# Reading a nanobody interface on a NifU domain

The starting design is a 116-residue nanobody modelled against the loops, helices and strand of one patch on a NIF system FeS cluster assembly NifU N-terminal domain-containing protein.

Target sequence: MYSPEVLDHFQAPRNVGEIADADAIGEVGNPISGNNIKLYLKIDDERITDARFRTFGCAASIAASSKLTEIIIGQTLEDAQQIQNDTVAEALGGLPPTKMHCSAMAADGVHTAVENYRKRQGLS

Starting nanobody: QLQLVESGGGLVQAGGSMRLSCAASGTISNYGPGWHRQAPGKQRELVAKIVHIMFAYDDSVKGRFTISRDNTKNTVYLQMNSLKVEDTAVYYCAAHDLIEYDLEYWGQGTQVTVSS

Structure prediction before any mutation:
């Protein structure tokens, strides 16, 4: 069913929480009405220095968000924008086909956060 | 099958406090427990839920309600403070199996009535 990596990241998720003074926030979905990810980033010199998340989805959503934060901390924004819908799922050793959308949601979360960051930089 | 039984409801004056309990028949650590409510003539709505250490609340109850759980007792709580007449509803405990079944389990509900 779920890989050992998925179960580990579900049972002991990394980087759970918020960042009060986050440089970027990406939110996909809605925690009250459905599955979601809310991703908080600290960014310095176009590089992600910290990432935290909150999600209220299934085990796959939690594991994908947890693994995503491990992947993106230390990346440039350019590299983080190249994360594909299946990147996180592959890093977790795979997801059931019915849960692949959780990997896509995690990718969308970082894409949204970076897009929001760039919009703010262009206005400031 | 996970069974959920609510208790603690009743009549309370506006401005008062009440604590709801939800006893589960089995281990709840792999579930996302929550509380929902249904006021007369309205759809059932999510009030609060927990996934691990992550908490979500409907905007109408933020700062007044606190959800918590005790995994050793397989029990979920809803502490309701500063109650308003608008909080009158049947309150349901629910839990979503986050791993194996992707199913929701529901209690039978407990009535909370807030009088002015």
């Amino acid at each position: 069913m779920y890989s050992p990596e998925v179960l580990d990241h579900f049972q002991a998720p990394r980087n759970v929480g918020e960042i009060a003074d986050a440089d970027a926030i990406g939110e996909v979905g809605n925690p009250i009405s459905g599955n979601n990810i809310k991703l908080y980033l600290k960014i310095d010199d176009e590089r992600i220095t910290d990432a935290r998340f909150r999600t209220f989805g299934c085990a796959a959503s939690i594991a994908a968000s947890s693994k995503l934060t491990e992947i993106i901390i230390g990346q440039t924004l350019e590299d983080a924008q190249q994360i594909q819908n299946d990147t996180v799922a592959e890093a977790l050793g795979g997801l059931p086909p019915t849960k692949m959308h959780c990997s896509a949601m995690a990718a969308d979360g970082v894409h949204t956060a970076v897009e929001n960051y760039r919009k703010r930089q262009g206005l400031s | 099958q996970l069974q959920l039984v609510e208790s603690g409801g009743g009549l309370v004056q506006a401005g008062g406090s009440m604590r709801l309990s939800c006893a589960a028949s089995g281990t709840i650590s792999n579930y996302g427990p929550g509380w929902h409510r249904q006021a007369p003539g309205k759809q059932r709505e999510l009030v609060a839920k927990i996934v691990h250490i992550m908490f979500a609340y409907d905007d109408s109850v933020k700062g007044r309600f606190t959800i918590s759980r005790d995994n050793t007792k397989n029990t979920v709580y809803l502490q309701m403070n500063s109650l308003k007449v608008e909080d009158t509803a049947v309150y349901y405990c629910a839990a979503h199996d986050l791993i194996e079944y992707d199913l929701e389990y529901w209690g039978q509900g407990t009535q909370v009535t807030v009088s002015s």

Numbering runs sequentially along each chain and follows no antibody scheme. The binder's CDR2 lies across target Phe10, Gln11, Val16, Ile62 and the stretch from Arg54 to Phe56. Its CDR3 reaches target Tyr2, Phe10 and Ala59, while its framework Leu46 touches target Ile32.

All structures and binding changes here are computed, not measured. Each round edits the template, meaning the best design so far.

## Round 1: P33V/Y101D

Neither binder Pro33 in CDR1 nor Tyr101 in CDR3 touches the target steadily. Is predicted binding weaker or stronger with P33V/Y101D?

Stronger, and this becomes the template. Val33 makes no steady contact, but Asp101 forms a salt bridge with target Lys99. Binder Asn30 gains contact with target Phe10 as His52 stops packing there. The charge pair plausibly helps, though Val33 could contribute indirectly.

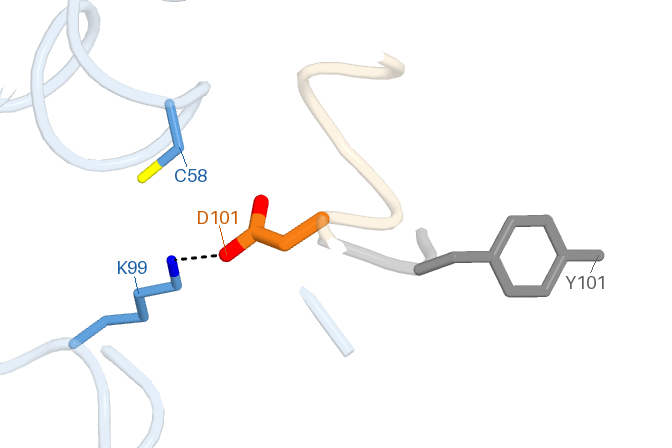
Y101D near target Cys58 and Lys99, with the old side chain gray, the new one orange and target residues blue. Each close-up shows one of several predicted models, with close polar atoms joined by dashes; the text follows the consensus of the predictions, so the two can differ.

## Round 2: L98W/I99G

In CDR3, Leu98 rests against target Phe10 and Cys58 and shares a backbone hydrogen bond with target Ala59. Binder Ile99 touches target Tyr2 and Phe10. Does L98W/I99G compromise predicted binding?

Yes, severely. The variant cannot be placed reliably. Tryptophan may crowd the site, while glycine removes a packing side chain and may loosen the loop.

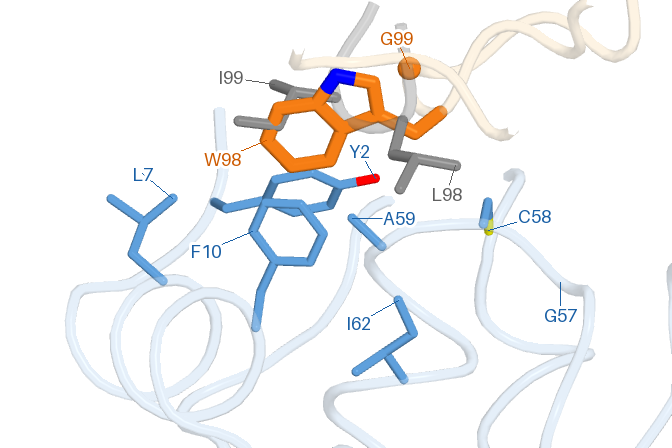
L98W/I99G with target Tyr2, Phe10, Cys58 and Ala59.

## Round 3: M54H/F55R

In CDR2, Met54 lies against target Val16, Arg54, Thr55 and Phe56, and the backbone of binder Phe55 hydrogen-bonds to target Arg54. Would M54H/F55R be preferred over the template?

No, the template is predicted to bind better. Arg55 keeps the backbone bond and binder Leu46 regains target Ile32, but His54 misses target Thr55. A polar ring may fit less well than flexible methionine, or the new arginine may repel the target's.

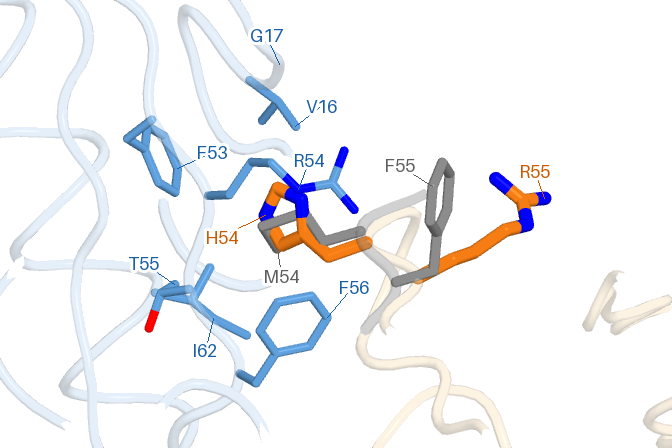
M54H/F55R with target Val16, Arg54, Thr55 and Phe56.

## Round 4: K49S/I99A

Lys49 in CDR2 hydrogen-bonds to the backbone of target Ile32 and leans on target Phe56, while binder Ile99 covers target Tyr2 and Phe10. Does K49S/I99A leave binding intact?

No, predicted binding is greatly impaired, and no dependable arrangement emerges. Shortening both side chains probably removes support from two parts of the interface at once.

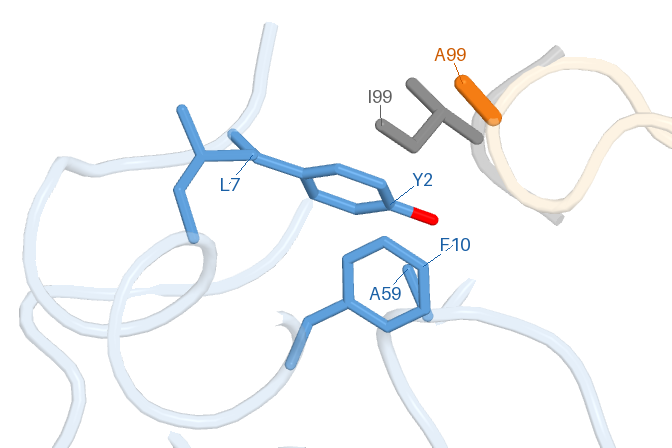
I99A, laid onto the template's pose, near target Tyr2, Leu7, Phe10 and Ala59.

## Round 5: M54Y/F55W

Binder Met54 spans target Val16 and Arg54 through Phe56, beside the backbone bond made by binder Phe55. Does M54Y/F55W make the binder stick better?

No, it makes modelled binding worse. Tyr54 gains a hydrogen bond to the backbone of target Thr55 but loses target Phe56, and Trp55 keeps its backbone bond. The larger rings may follow this surface less closely.

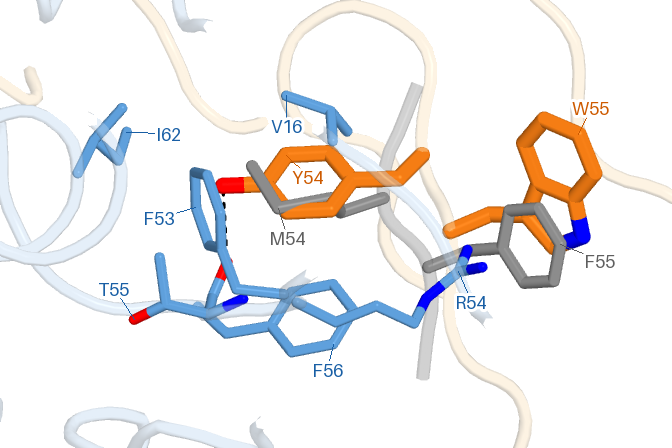
M54Y/F55W beside target Val16, Arg54, Thr55 and Phe56.

## Round 6: M54Q/I99V

Binder Met54 offers a nonpolar chain to target Val16 and Phe56, as Ile99 does to target Tyr2 and Phe10. Is there any benefit from M54Q/I99V?

None; it is a predicted liability. Gln54 hydrogen-bonds to the backbone of target Thr55, Val99 keeps both partners, and binder His52 shifts its packing from target Pro13 to Phe10. The new bond may not repay the loss of nonpolar surface.

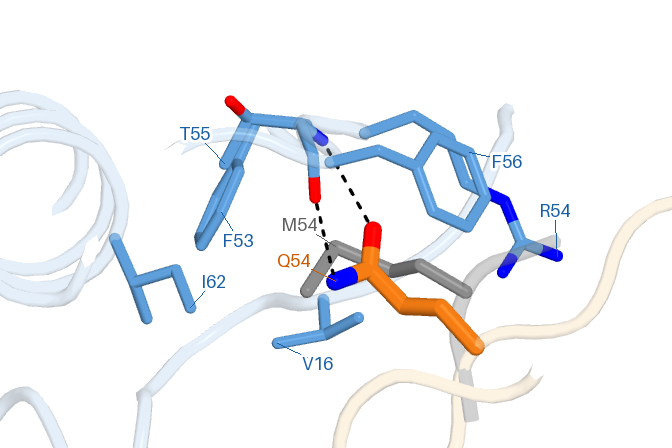
M54Q among target Val16, Arg54, Thr55 and Phe56.

## Round 7: K49G/L98V

Binder Lys49 engages target Ile32 and Phe56, and Leu98 meets target Phe10, Cys58 and Ala59. Is the binder expected to be weaker or stronger with K49G/L98V?

Weaker, by prediction. Val98 retains leucine's partners, but Gly49 loses the hydrogen bond and only grazes target Phe56. Other contacts rearrange, with binder Asn30 leaving target Phe10 and Ile53 moving from target Val16 to Pro13. The smaller side chains may let the binder settle less snugly.

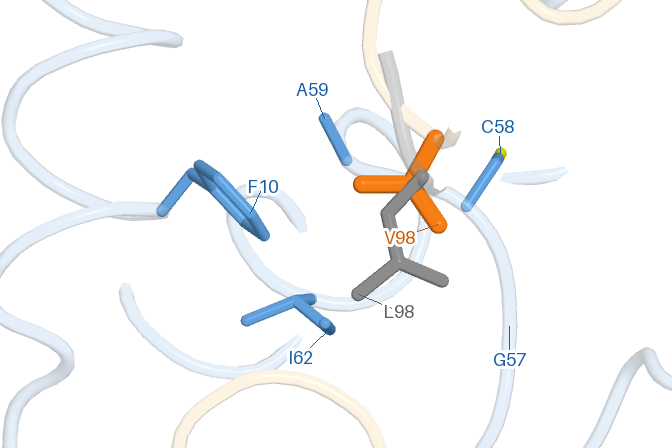
L98V beside target Phe10, Cys58 and Ala59.

## Round 8: H52F/D101S

His52 in CDR2 hydrogen-bonds to the backbone of target Phe10 and touches target Pro13. Binder Asp101 pairs with target Lys99. Does H52F/D101S compromise binding?

Yes, the predicted loss is large. Phe52 contacts both of histidine's partners without the hydrogen bond, and Ser101 has no steady partner. Giving up both polar links together may be the cost.

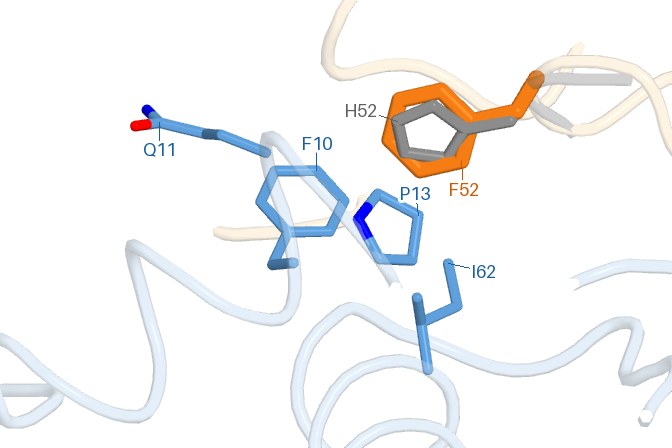
H52F near target Phe10, Gln11 and Pro13.

## Round 9: V51Y/D101I

Val51 in CDR2 touches target Phe56, and binder Asp101 holds the salt bridge. Would V51Y/D101I be preferred over the template?

No; neither is predicted to bind better, so the template stays. Tyr51 contacts target Phe10, Phe56 and Ile62 and hydrogen-bonds to the Phe10 backbone. Ile101 touches target Cys58, and binder Met54 reaches target Ile62. These gains may offset losing the salt bridge and the backbone bond of binder Phe55.

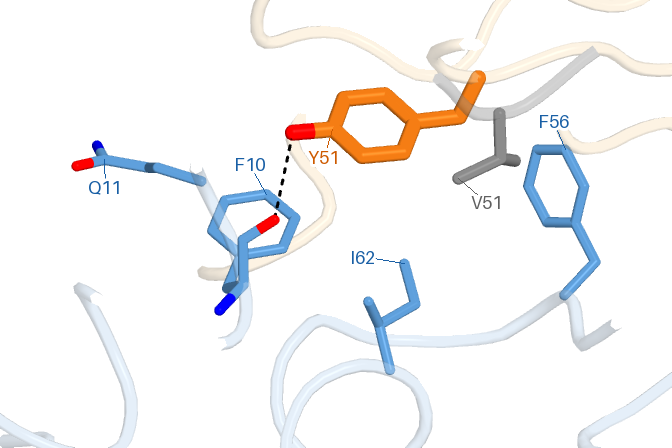
V51Y with target Phe10, Phe56 and Ile62.

## Round 10: H52W/L98W

Binder His52 and Leu98 both meet target Phe10, one from CDR2 and the other from CDR3. Does H52W/L98W leave binding intact?

No, computed binding falls sharply, and the binder's position becomes uncertain. Both variants carrying Trp98 behave this way, which suggests limited room there, although neither tests it alone.

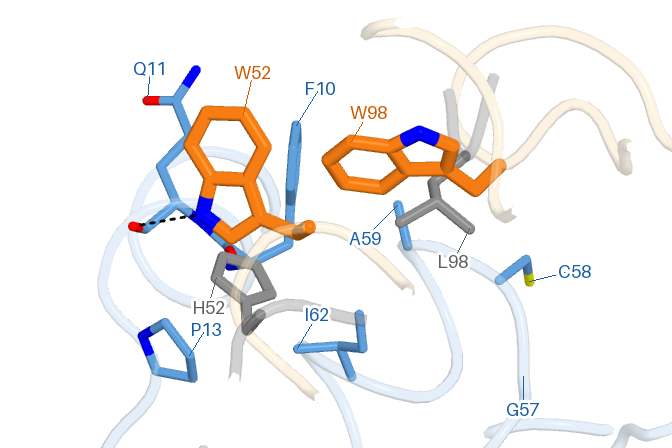
H52W/L98W with target Phe10, Pro13, Cys58 and Ala59.

## Round 11: H52T/F55W

Binder His52 bonds to the backbone of target Phe10 and touches target Pro13, while Phe55 bonds to target Arg54. Does H52T/F55W make the binder stick better?

No, predicted binding stays roughly where it was, and the template is kept. Thr52 simply rests on target Phe10, and Trp55 preserves the backbone bond. Histidine's hydrogen bond therefore looks dispensable.

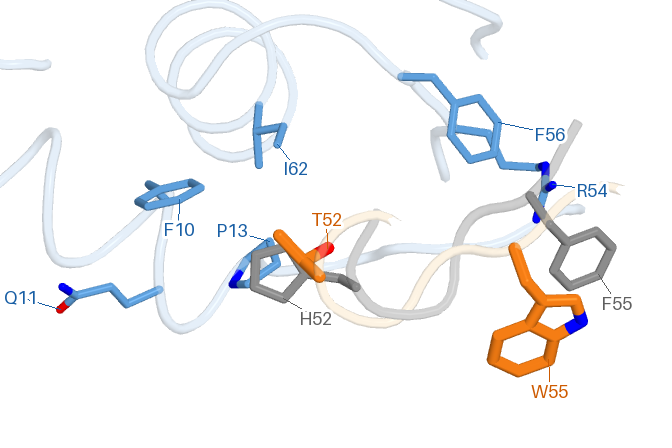
H52T/F55W near target Phe10, Pro13, Arg54 and Phe56.

## Round 12: F55Y/D101T

Binder Phe55 meets target Arg54 through its backbone, and Asp101 meets target Lys99 through its charge. Is there any benefit from F55Y/D101T?

None; the pair is a modelled liability. Tyr55 keeps the backbone bond, but Thr101 finds no lasting contact. A salt bridge lost without replacement is the likeliest explanation.

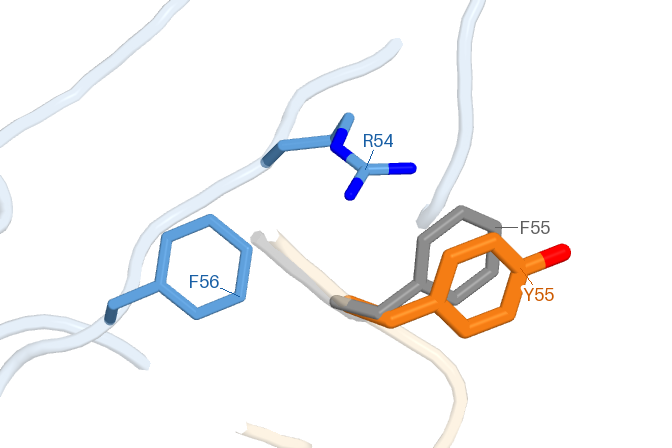
F55Y beside target Arg54 and Phe56.

## Round 13: H52I/I53V

Binder His52 sits by target Phe10 and Pro13, and its CDR2 neighbor Ile53 touches target Val16. Is predicted binding weaker or stronger with H52I/I53V?

Stronger, and both edits join the template. Ile52 trades the hydrogen bond for packing against both target rings, while Val53 keeps target Val16. An aliphatic side chain plausibly suits those nonpolar rings, though the two edits are not tested separately.

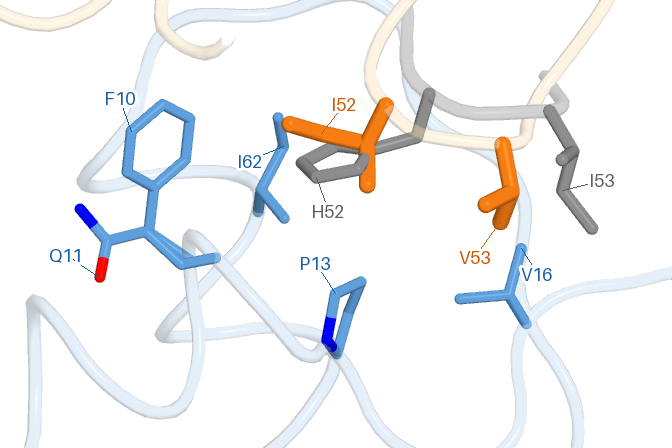
H52I/I53V with target Phe10, Pro13 and Val16.

## Round 14: A56W/D101M

Ala56 in CDR2 touches target Phe56, and binder Asp101 now contacts target Cys58 as well as Lys99. Does A56W/D101M compromise binding?

Yes, heavily, according to the prediction. Trp56 still touches target Phe56, but binder Lys49 no longer does, and Met101 has no stable partner. Tryptophan may displace the lysine, compounding the loss of the salt bridge.

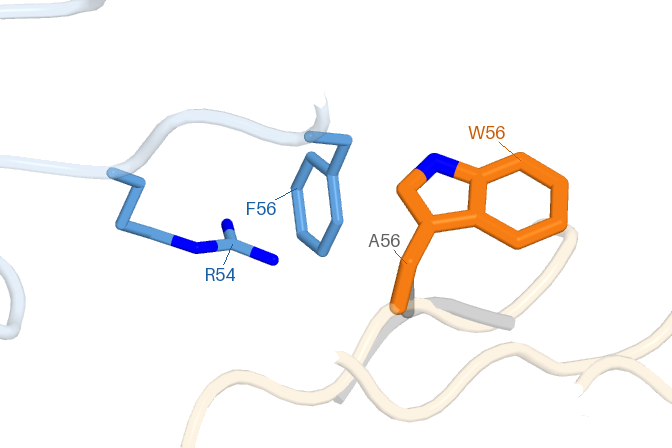
A56W beside target Arg54 and Phe56.

## Round 15: M54R/D101Y

Binder Met54 lies along target Val16 and Arg54 through Phe56, while Asp101 engages target Cys58 and Lys99. Would M54R/D101Y be preferred over the template?

No, the template is predicted to bind far better. The variant has no trustworthy placement from which to read contacts. Its arginine would likely bring positive charge close to the target's Arg54, and tyrosine cannot replace the salt bridge.

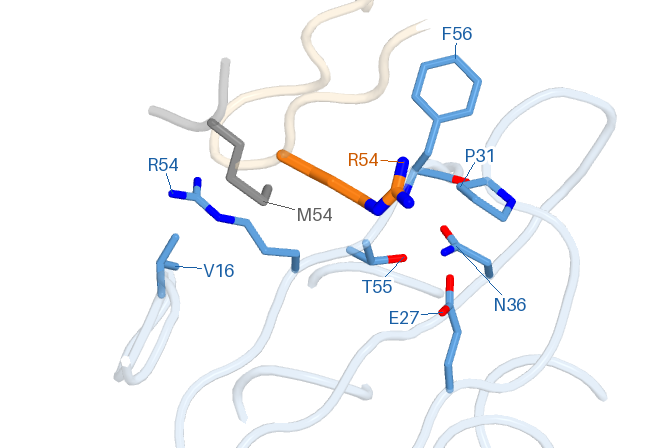
M54R with target Val16, Glu27, Arg54 and Phe56.

## Round 16: L98I/I99V

Binder Leu98 and Ile99 together cover target Tyr2, Phe10 and Cys58, with a backbone bond to target Ala59. Does L98I/I99V leave binding intact?

No, it badly impairs predicted binding and leaves the complex poorly defined. Valine at either position keeps its contacts in earlier rounds, so the size of this loss is hard to explain. Reshaping both neighbors together may disturb the loop.

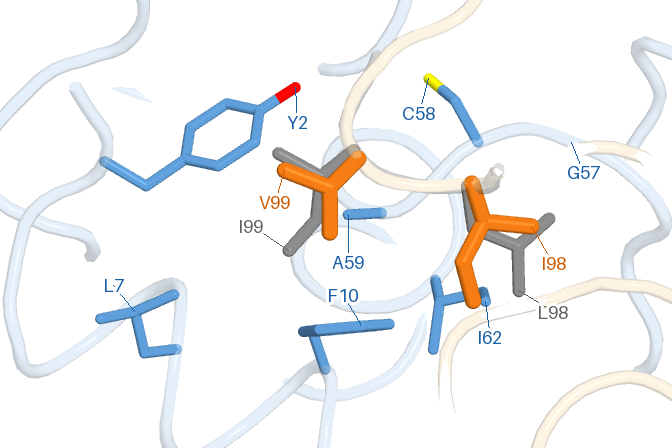
L98I/I99V with target Tyr2, Phe10, Cys58 and Ala59.

## Round 17: V51W/I52V

Binder Val51 touches target Phe56, and Ile52 rests on target Phe10 and Pro13. Does V51W/I52V make the binder stick better?

Yes, it improves predicted binding and becomes the template. Trp51 stays against target Phe56 and adds hydrogen bonding to the backbone of target Phe56 and Gly57. Val52 keeps both partners, and binder Met54 gains target Phe53. The added bonding probably helps, perhaps with the smaller valine making room.

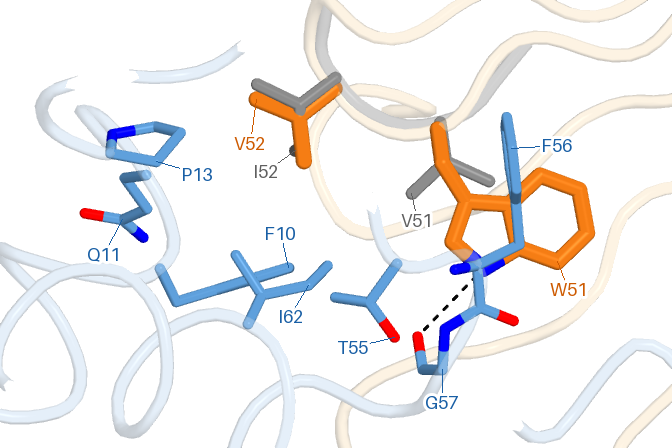
V51W/I52V with target Phe10, Pro13, Phe56 and Gly57.

## What this target wants from a binder

The best design comes from round 17 and carries P33V/V51W/H52V/I53V/Y101D relative to the start. It is predicted to bind far better than the starting design, with a confidently modelled interface.

Final nanobody: QLQLVESGGGLVQAGGSMRLSCAASGTISNYGVGWHRQAPGKQRELVAKIWVVMFAYDDSVKGRFTISRDNTKNTVYLQMNSLKVEDTAVYYCAAHDLIEDDLEYWGQGTQVTVSS

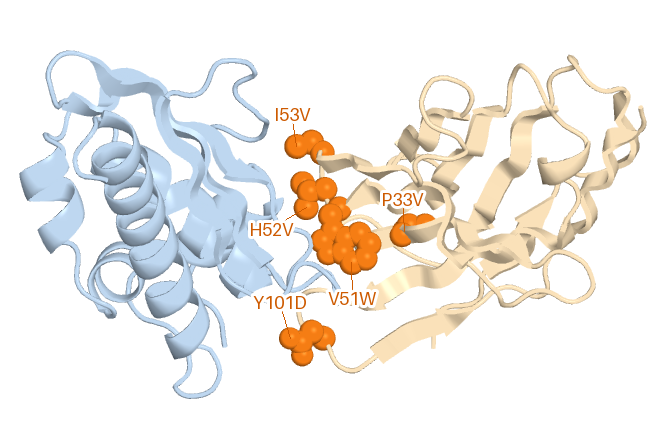
The whole final complex, with the target pale blue, the binder pale orange and side chains that differ from the start as orange spheres.

Because edits come in pairs, preferences at single positions are inferences. In CDR2, the predictions favor a large aromatic that can hydrogen-bond at 51, modest aliphatic residues at 52 and 53 against target Phe10, Pro13 and Val16, and flexible methionine at 54. They also favor keeping binder Lys49 and small Ala56 beside target Phe56. Binder position 55 bonds through its backbone and can accept tryptophan in at least one setting.

In CDR3, the predictions favor Leu98 and Ile99 around target Phe10, and Asp101 opposite target Lys99. Every variant that gives up this aspartate fares worse, except one that gains contacts elsewhere. The changes to avoid are polar or aromatic replacements for binder Met54, extra bulk at binder 56 or 98, trimming binder 49, 98 or 99, and removing the salt bridge with nothing in return.